A phenylalanine held between two prolines juts from a loop of this target, a greasy, rigid feature for a binder to work against. The target is an SRPBCC family protein from Bacteroidota, and the sequence used here may be one domain of it. SRPBCC proteins are best known for a fold that often encloses a greasy ligand pocket. The binder is a nanobody, a single antibody domain that meets its target mainly through three loops, CDR1, CDR2 and CDR3. Both the structures and the binding outcomes below were computed, not measured in a laboratory.

Target sequence: MKNETLIITRTFDAPQEQVFNAFSNVEALNAWWGPVQMKNTVISLDFKVGGIFHYKMEGHGQVNYARFLYTEINPFSKLVFRLAFVDEEINIIPPPFPIKFPMEILYDFKFEETNGKTTMTMTGVPVNGTAEEIEGFIGLNESMQQGFGASLDHLETYLKGDVITHP

Starting nanobody: QVQLVESGGGLVQPGGRLRLSCAASGFTFSDYSFQWYRQSPGTERELVAAIKWNGGSTDYGDSVKGRFTISRDNAKTTVYLEMNSLKPEDTATYYCSAFLPFTDYWGRGTQVTVSS

The two are predicted to dock like this:
């Protein structure tokens, strides 16, 4: 039986502070964050508890927006935020696809360094989703694993100092 | 197994028309948005037309706006591109694409050649 928690673990050949700080600045997020099929652009970043990271995703004839609402920031070991699709004024909107899906997902990132390498464990859980929305989240688990995996490949490239290519 | 199979390409004279079809299988057709792209040798692939799952939300590249129409038939799991008033610069390989967040699929392409 599949559970409603998304879990992804990755190890990067980089110090913990460096991996964590790829989430904390505009240059890094512009380089690596977001669905790899889209052009992803930071609109604004306020990296603090209660702050907002607002970004745009463009591709396949679509323009979509999302935001993080940061709920916990423990440098350099833990980052927690709520992710939601939004409009240009940062109002939460339903996800822009036909599958019923939770309005917000709570993402928890943990970072632990061993021997100069950093293991990152991300978890995602629905926030107050209806049963149908939770079923949609469970049904998209494999797609989310692949999509976040591809984005984390971009993070790996960014951490090496190499150029990331986008479609 | 996911498949997108384009058809309807060929040789046509300037000012002519063609209808491209993209037959889709192996996934829930109604969940996906669909796109037509084209590419000429030595150029970047460019978006020609896009249609969202609801059928009424469409978008077009500037160079084809008013001449091309994208549509979808959920019962036949097929996407179409009606191409009118064709120009030599429309010559390209045309590709069908299906998109759902975190996933896209691509067809093999069909050749359109506009020449006297």

Residues are numbered straight along each chain as shown, not by an antibody scheme.

The phenylalanine is the target's Phe97, between Pro96 and Pro98, with Ile99 just beyond. Nearby lie a helix carrying Leu140, Ser143 and Met144, and a more polar patch with Gln37, His60 and Gln62. In the starting model, the binder's Trp53 covered the proline-rich loop, Phe99 and Phe102 supplied further greasy contacts, and Ser33, Gln35, Tyr37 and Asp104 made hydrogen bonds in the polar patch. This design was the first template. Each candidate altered the current template, and only a candidate predicted to bind better replaced it.

## Candidate 1: D31L/L100V

The D31L/L100V candidate was predicted to bind the target more loosely than the template, by a plain margin. Asp31 sits in CDR1 and Leu100 in CDR3, and in the template both lay against the target's Ile99. After the replacements, Leu31 rested on Pro98 instead, while Val100 made only slight contact with Gln37. Valine is smaller than leucine, which may be why position 100 lost its hold, but the pair was tried together and the blame can't be divided. The template stayed as it was.

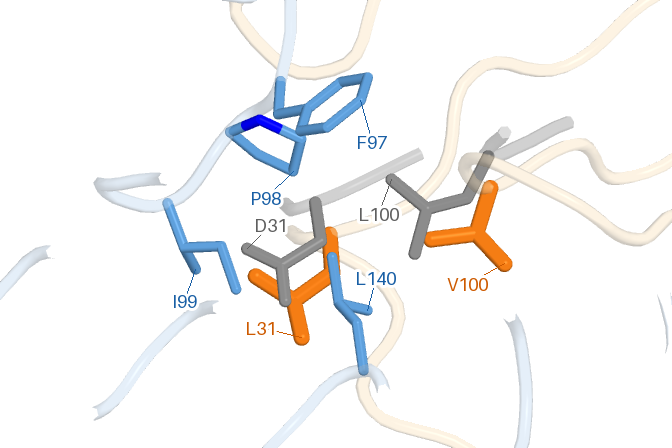
Close-up of D31L/L100V near the target's Phe97, Pro98, Ile99 and Leu140 (blue), with the old side chains in gray and the new ones in orange. Throughout, dashed lines are the polar contacts of just the one model drawn; the description keeps to bonds found in a majority of the models.

## Candidate 2: F34M

With the template as the baseline, F34M was predicted to lower affinity for the target by a large margin. Phe34 belongs to CDR1 but had no steady contact with the target, so the interface doesn't explain the drop. The model also failed to settle on a reliable placement for the variant. One possibility is that exchanging an aromatic ring for a flexible chain disturbed the binder itself. The replacement was dropped.

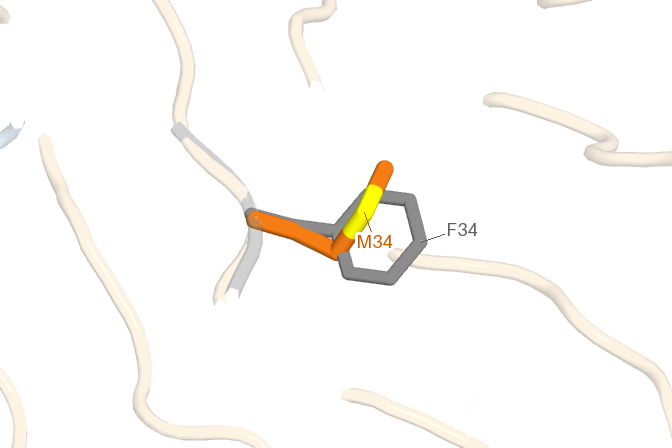
Close-up of F34M laid onto the earlier design's pose, with no target residue close enough to be drawn.

## Candidate 3: D104N

Set against the template, the D104N variant was predicted to be a far inferior binder. Asp104, in CDR3, rested on the target's Gln37 and formed a hydrogen bond with His60. Asparagine is almost the same size but has no negative charge, so the charge itself probably mattered beside His60. No trustworthy arrangement emerged for the variant, so its new contacts can't be read. Asp104 was kept.

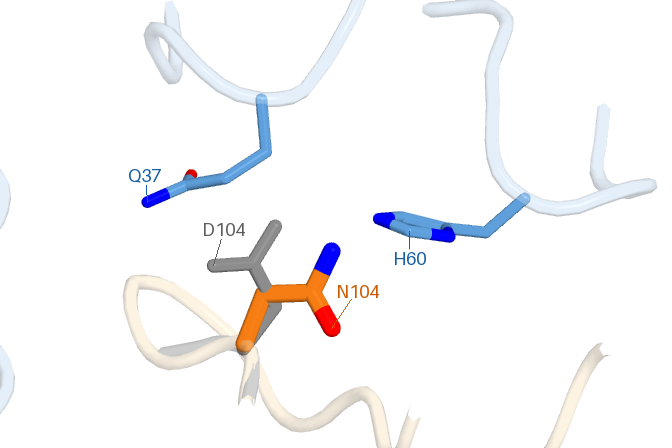
Close-up of D104N laid onto the earlier design's pose, with the target's Gln37 and His60.

## Candidate 4: L100N

In silico, the L100N variant's affinity declined steeply relative to the template. This was position 100 of CDR3 again, now changed alone. Leu100 had lain against Ile99 of the target. Asn100 lost that contact, and its backbone formed a hydrogen bond with Gln37 instead. A polar side chain is a likely mismatch for the greasy surface around Ile99, and the new hydrogen bond didn't make up for it in the prediction. Leu100 stayed in the template.

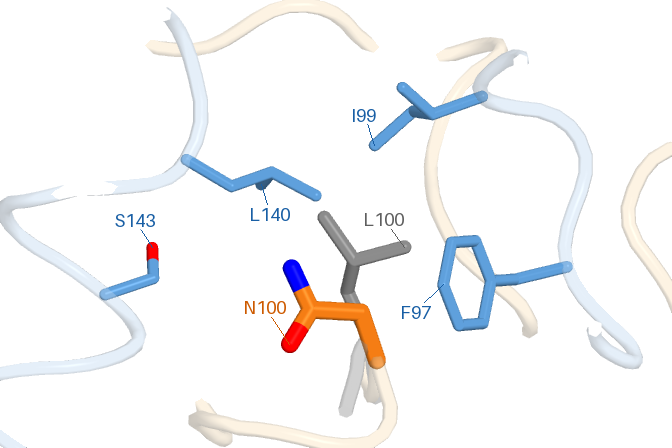
Close-up of L100N with the target's Phe97, Ile99, Leu140 and Ser143.

## Candidate 5: W53I

Swapping in W53I was predicted to leave the binder a much weaker one. Trp53, in CDR2, spanned the target's Pro96, Phe97 and Pro98. Isoleucine is also greasy, but it is smaller and has no aromatic ring, so it probably couldn't cover the same stretch. The model gave no dependable position for the variant, which leaves its actual contacts unknown. The tryptophan remained.

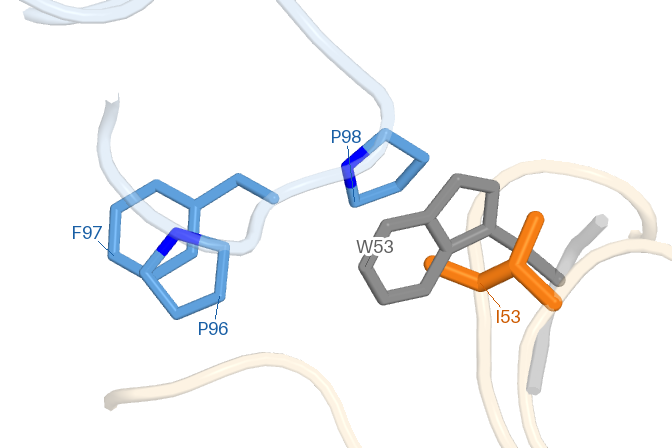
Close-up of W53I with the target's Pro96, Phe97 and Pro98.

## Candidate 6: S33T

The S33T candidate was predicted to bind far more loosely than the template. Ser33, in CDR1, had a hydrogen bond to the target's Gln62. Threonine keeps the hydroxyl group and adds only a methyl, so the loss of polarity can't be the cause. The extra bulk may have been poorly tolerated, though the uncertain placement of this variant prevents a closer reading. Serine was retained.

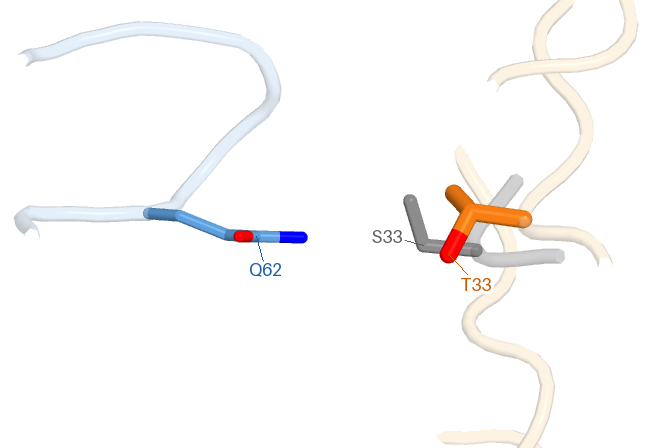
Close-up of S33T with the target's Gln62.

## Candidate 7: L100F

With the template as the baseline, L100F was predicted to raise affinity for the target, by a plain margin. Leu100 had touched Ile99, whereas Phe100 lay against Pro98 and Leu140, linking the proline-rich loop to the neighboring helix. Asp31 lost its contact with Ile99 in the exchange. A larger, aromatic and still nonpolar side chain plausibly suited this greasy surface better. L100F was carried forward, making Phe100 part of the new template.

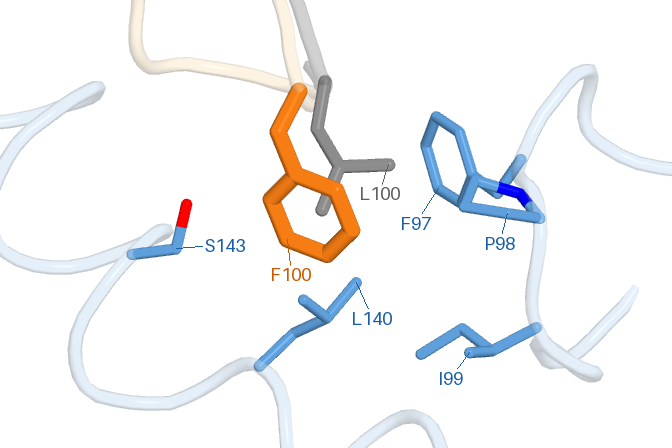
Close-up of L100F with the target's Phe97, Pro98, Ile99, Leu140 and Ser143.

## Candidate 8: D59N

Set against the template, the D59N variant was predicted to be practically indistinguishable in binding. Asp59, near the end of CDR2, only grazed the target's Gly61. Asn59 used its side chain to form a hydrogen bond with the backbone of Gly61. That looks like a gain on paper, but one added polar contact at this spot apparently counted for little. With no predicted advantage, the replacement was not carried forward.

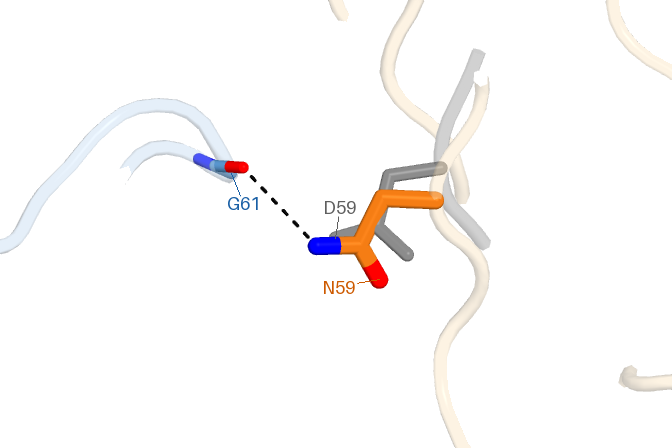
Close-up of D59N with the target's Gly61.

## Candidate 9: F102L/D104A

In silico, the affinity of the F102L/D104A variant fell far below that of the template. Both residues are in CDR3. Phe102 lay against Ser143 and Met144, and its backbone formed a hydrogen bond with Gln37. Asp104 touched Gln37 and bonded to His60. Leucine gave up an aromatic ring, and alanine gave up both charge and hydrogen bonding, so either change could have hurt. The pair doesn't show which did, and the model found no convincing placement. Both original residues stayed.

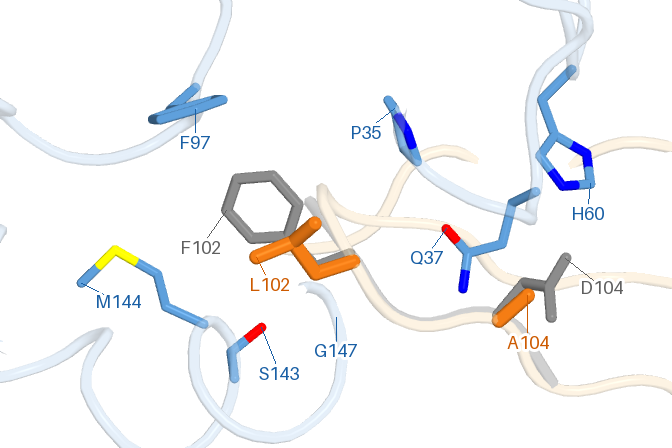
Close-up of F102L/D104A laid onto the earlier design's pose, with the target's Pro35, Gln37, His60, Phe97, Ser143, Met144 and Gly147.

## Candidate 10: W53F/D104E

Swapping in W53F/D104E was predicted to leave the binder far weaker. Phenylalanine keeps an aromatic ring at position 53 but is smaller than the tryptophan that covered Pro96, Phe97 and Pro98. Glutamate keeps the negative charge at position 104 but is longer than the aspartate that met Gln37 and His60. A mismatch in size at either position could explain the result, and the two effects can't be separated. The variant's placement was again unreliable, and the template was unchanged.

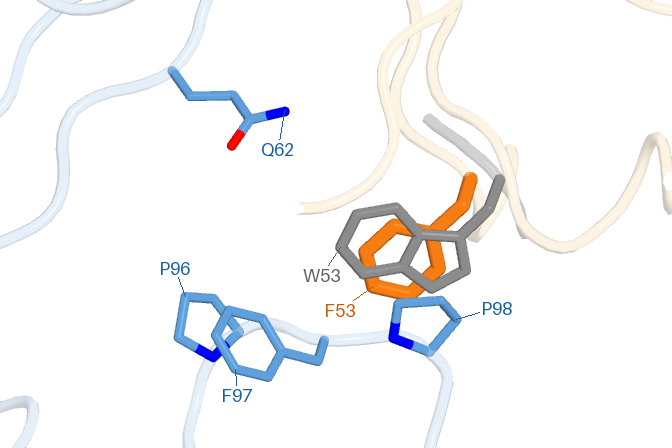
Close-up of W53F with the target's Gln62, Pro96, Phe97 and Pro98.

## Candidate 11: S30T/P101F

The S30T/P101F candidate was predicted to bind the target more tightly than the template, by a plain margin. Ser30, in CDR1, had no steady contact, and Thr30 merely grazed Pro98. The contacts changed much more at position 101 in CDR3. Pro101 had rested on the target's Phe97 and made a backbone hydrogen bond to Ser143. Phe101 lay against the target's Phe97, Phe101, Leu140, Ser143 and Met144, while the binder's Phe102 also gained contact with Pro35. The large aromatic side chain is the likelier source of the gain, but S30T was never tested apart from it. Both replacements were carried forward.

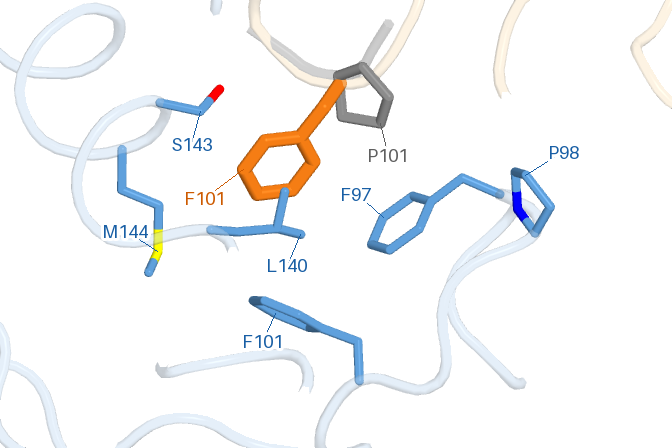
Close-up of P101F with the target's Phe97, Pro98, Phe101, Leu140, Ser143 and Met144.

## Candidate 12: K52L

With the template as the baseline, K52L was predicted to lower affinity sharply. Lys52, in CDR2, lay against the target's Gln62, and Leu52 did too. The differences appeared elsewhere: Tyr37 lost its packing and hydrogen bond with His60, and Asp104 lost its own hydrogen bond there. New contacts from Asp31 to Pro98 and from Gln35 to the backbone of His60 didn't compensate. Losing lysine's positive charge may have unsettled this polar region. Lys52 was kept.

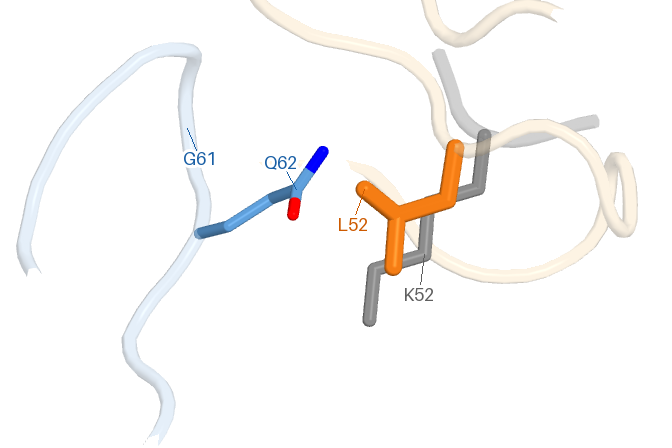
Close-up of K52L with the target's Gly61 and Gln62.

## Candidate 13: F100Y

Set against the template, the F100Y variant was predicted to be plainly inferior. Phe100 now touched the target's Phe97, Pro98, Ile99 and Leu140. Tyr100 kept only Pro98 and Leu140, although Asp31 gained a contact with Pro98. Tyrosine retains the aromatic ring but adds a polar hydroxyl, which probably fits poorly against such a greasy surface. The phenylalanine stayed.

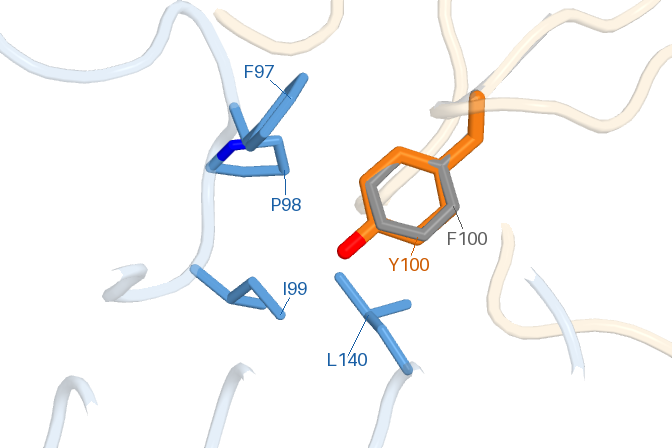
Close-up of F100Y with the target's Phe97, Pro98, Ile99 and Leu140.

## Candidate 14: S33F

In silico, the S33F variant's affinity dropped far below the template's. Serine's hydrogen bond to Gln62 was put at risk by a side chain that is much larger and can't form such a bond. Either feature could account for the decline. No clear binding arrangement was predicted, so the fate of the neighboring contacts is unknown. Ser33 remained.

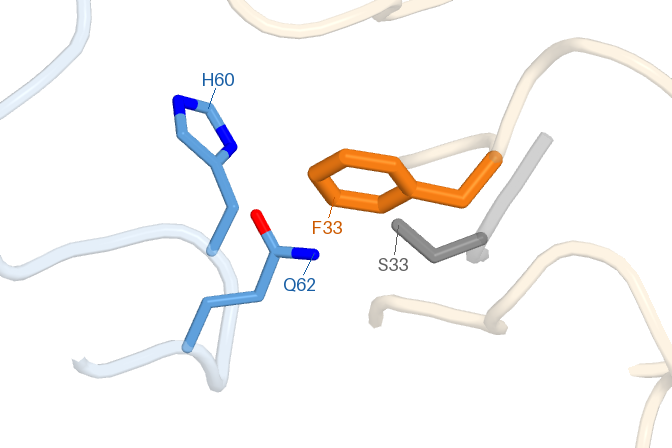
Close-up of S33F with the target's His60 and Gln62.

## Candidate 15: F101Y/T103S

Swapping in F101Y/T103S was predicted to leave the binder much weaker. Both positions are in CDR3. Tyr101 kept contact with the target's Phe97 and reached Phe85, but lost the target's Phe101, Leu140, Ser143 and Met144. Ser103 still grazed Gln37 but no longer Ser143. Farther away, Asp104 lost its hydrogen bond to His60, and Trp106 lost its packing there. The added hydroxyl on Tyr101 may have suited the greasy site badly, but T103S came with it, so the cause isn't isolated. The template was left alone.

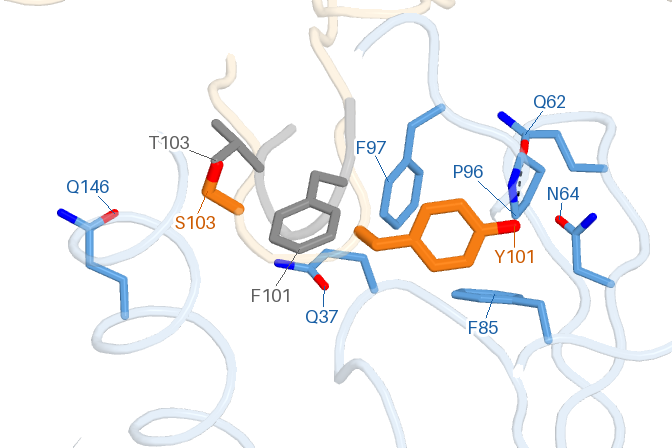
Close-up of F101Y/T103S with the target's Gln37, Gln62, Asn64, Phe85, Pro96, Phe97 and Gln146.

## Candidate 16: S33D

The S33D candidate was predicted to bind more loosely than the template, by a plain margin. Asp33 still formed a hydrogen bond with Gln62, so that bond alone didn't secure the predicted affinity. Meanwhile, Lys52 lost its contact with Gln62, and Trp53 lost its contact with Pro96. Aspartate is larger than serine and negatively charged, and either property might have disturbed these CDR2 neighbors. Serine was kept once more.

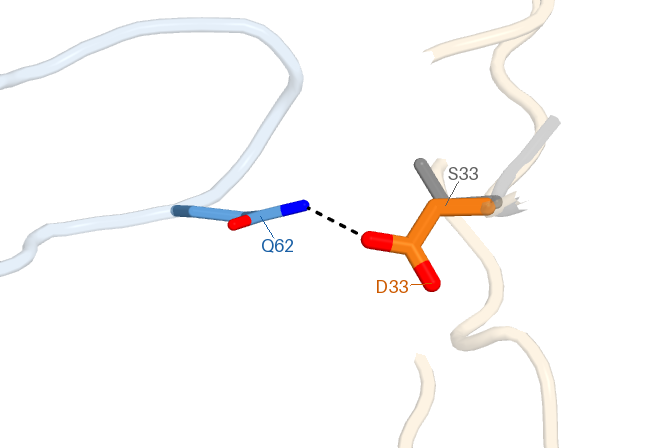
Close-up of S33D with the target's Gln62.

## Candidate 17: F100Q

With the template as the baseline, F100Q was predicted to lower affinity plainly. Gln100 touched only Ile99, giving up Phe100's contacts with Phe97, Pro98 and Leu140. The binder's Phe101 shifted as well, gaining Pro35 and Met57 but losing the target's Phe101, Leu140 and Ser143. Asp31 regained Ile99. A polar chain without a ring was probably a poor substitute on this greasy surface. Phe100 stayed in place.

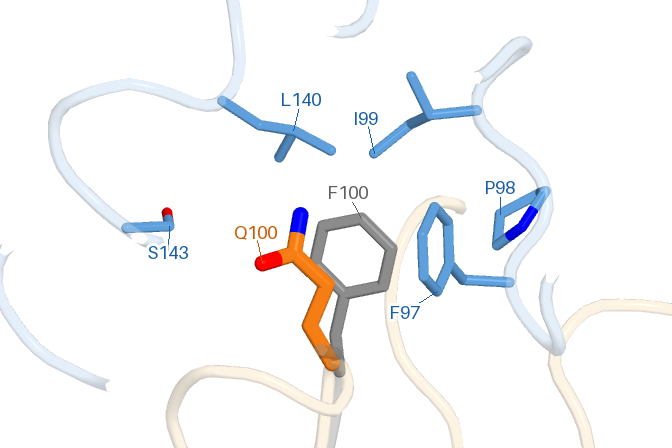
Close-up of F100Q with the target's Phe97, Pro98, Ile99, Leu140 and Ser143.

## Candidate 18: W53P/T103H

Set against the template, the W53P/T103H variant was predicted to be plainly inferior. Pro53 touched only Pro98, where Trp53 had covered Pro96, Phe97 and Pro98, and Lys52 lost its contact with Gln62. In CDR3, Thr103 had only grazed Gln37 and Ser143, while His103 packed against Ser143 and Gln146 and formed hydrogen bonds with both. Those gains didn't rescue the prediction. The small proline probably covered too little of the loop, though the two replacements weren't tested apart. Neither was adopted.

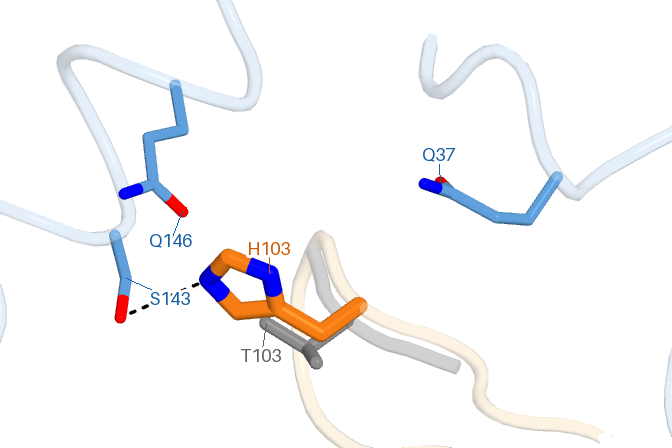
Close-up of T103H with the target's Gln37, Ser143 and Gln146.

## The best design and what the target wants

The best design was the template set by S30T/P101F, which also carried L100F. It was predicted to bind far better than the starting nanobody.

Best nanobody: QVQLVESGGGLVQPGGRLRLSCAASGFTFTDYSFQWYRQSPGTERELVAAIKWNGGSTDYGDSVKGRFTISRDNAKTTVYLEMNSLKPEDTATYYCSAFFFFTDYWGRGTQVTVSS

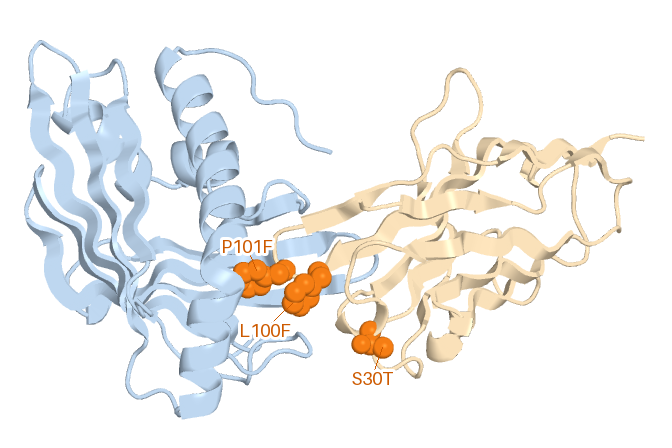
The whole final complex, with the target in pale blue, the binder in pale orange and the side chains that differ from the start as orange spheres.

The predictions favor large, nonpolar aromatic side chains against the proline-rich loop and the nearby helix. Position 100 gives the clearest lesson: phenylalanine outdid leucine, while asparagine, tyrosine and glutamine all fared worse than the residue they replaced. Valine did too, but only alongside D31L. Phenylalanine also looks favorable at position 101, though its gain came with S30T and the loss with tyrosine came with T103S.

Position 53 appears to need the full breadth of tryptophan. Isoleucine alone was much worse, and phenylalanine and proline also failed, each with a second replacement. At position 102, phenylalanine is the safer choice, since leucine was tested only together with D104A.

The polar patch calls for restraint. Position 33 favors small serine, as threonine, phenylalanine and aspartate all lowered the predicted affinity. Position 104 favors aspartate: removing its charge with asparagine was costly, while the alanine and glutamate results are clouded by partner edits. Lysine is preferred to leucine at position 52. Gln35, Tyr37, Phe99 and Trp106 also contact this patch in the best model, but none was varied, so keeping them is simply prudent.

Two further cautions follow. Phe34 deserves protection even though it doesn't steadily touch the target. And a new hydrogen bond is no guarantee of improvement: D59N added one and stayed level, while L100N and W53P/T103H added theirs and fell behind. For this target, the predictions favor broad greasy coverage beside a carefully preserved polar patch.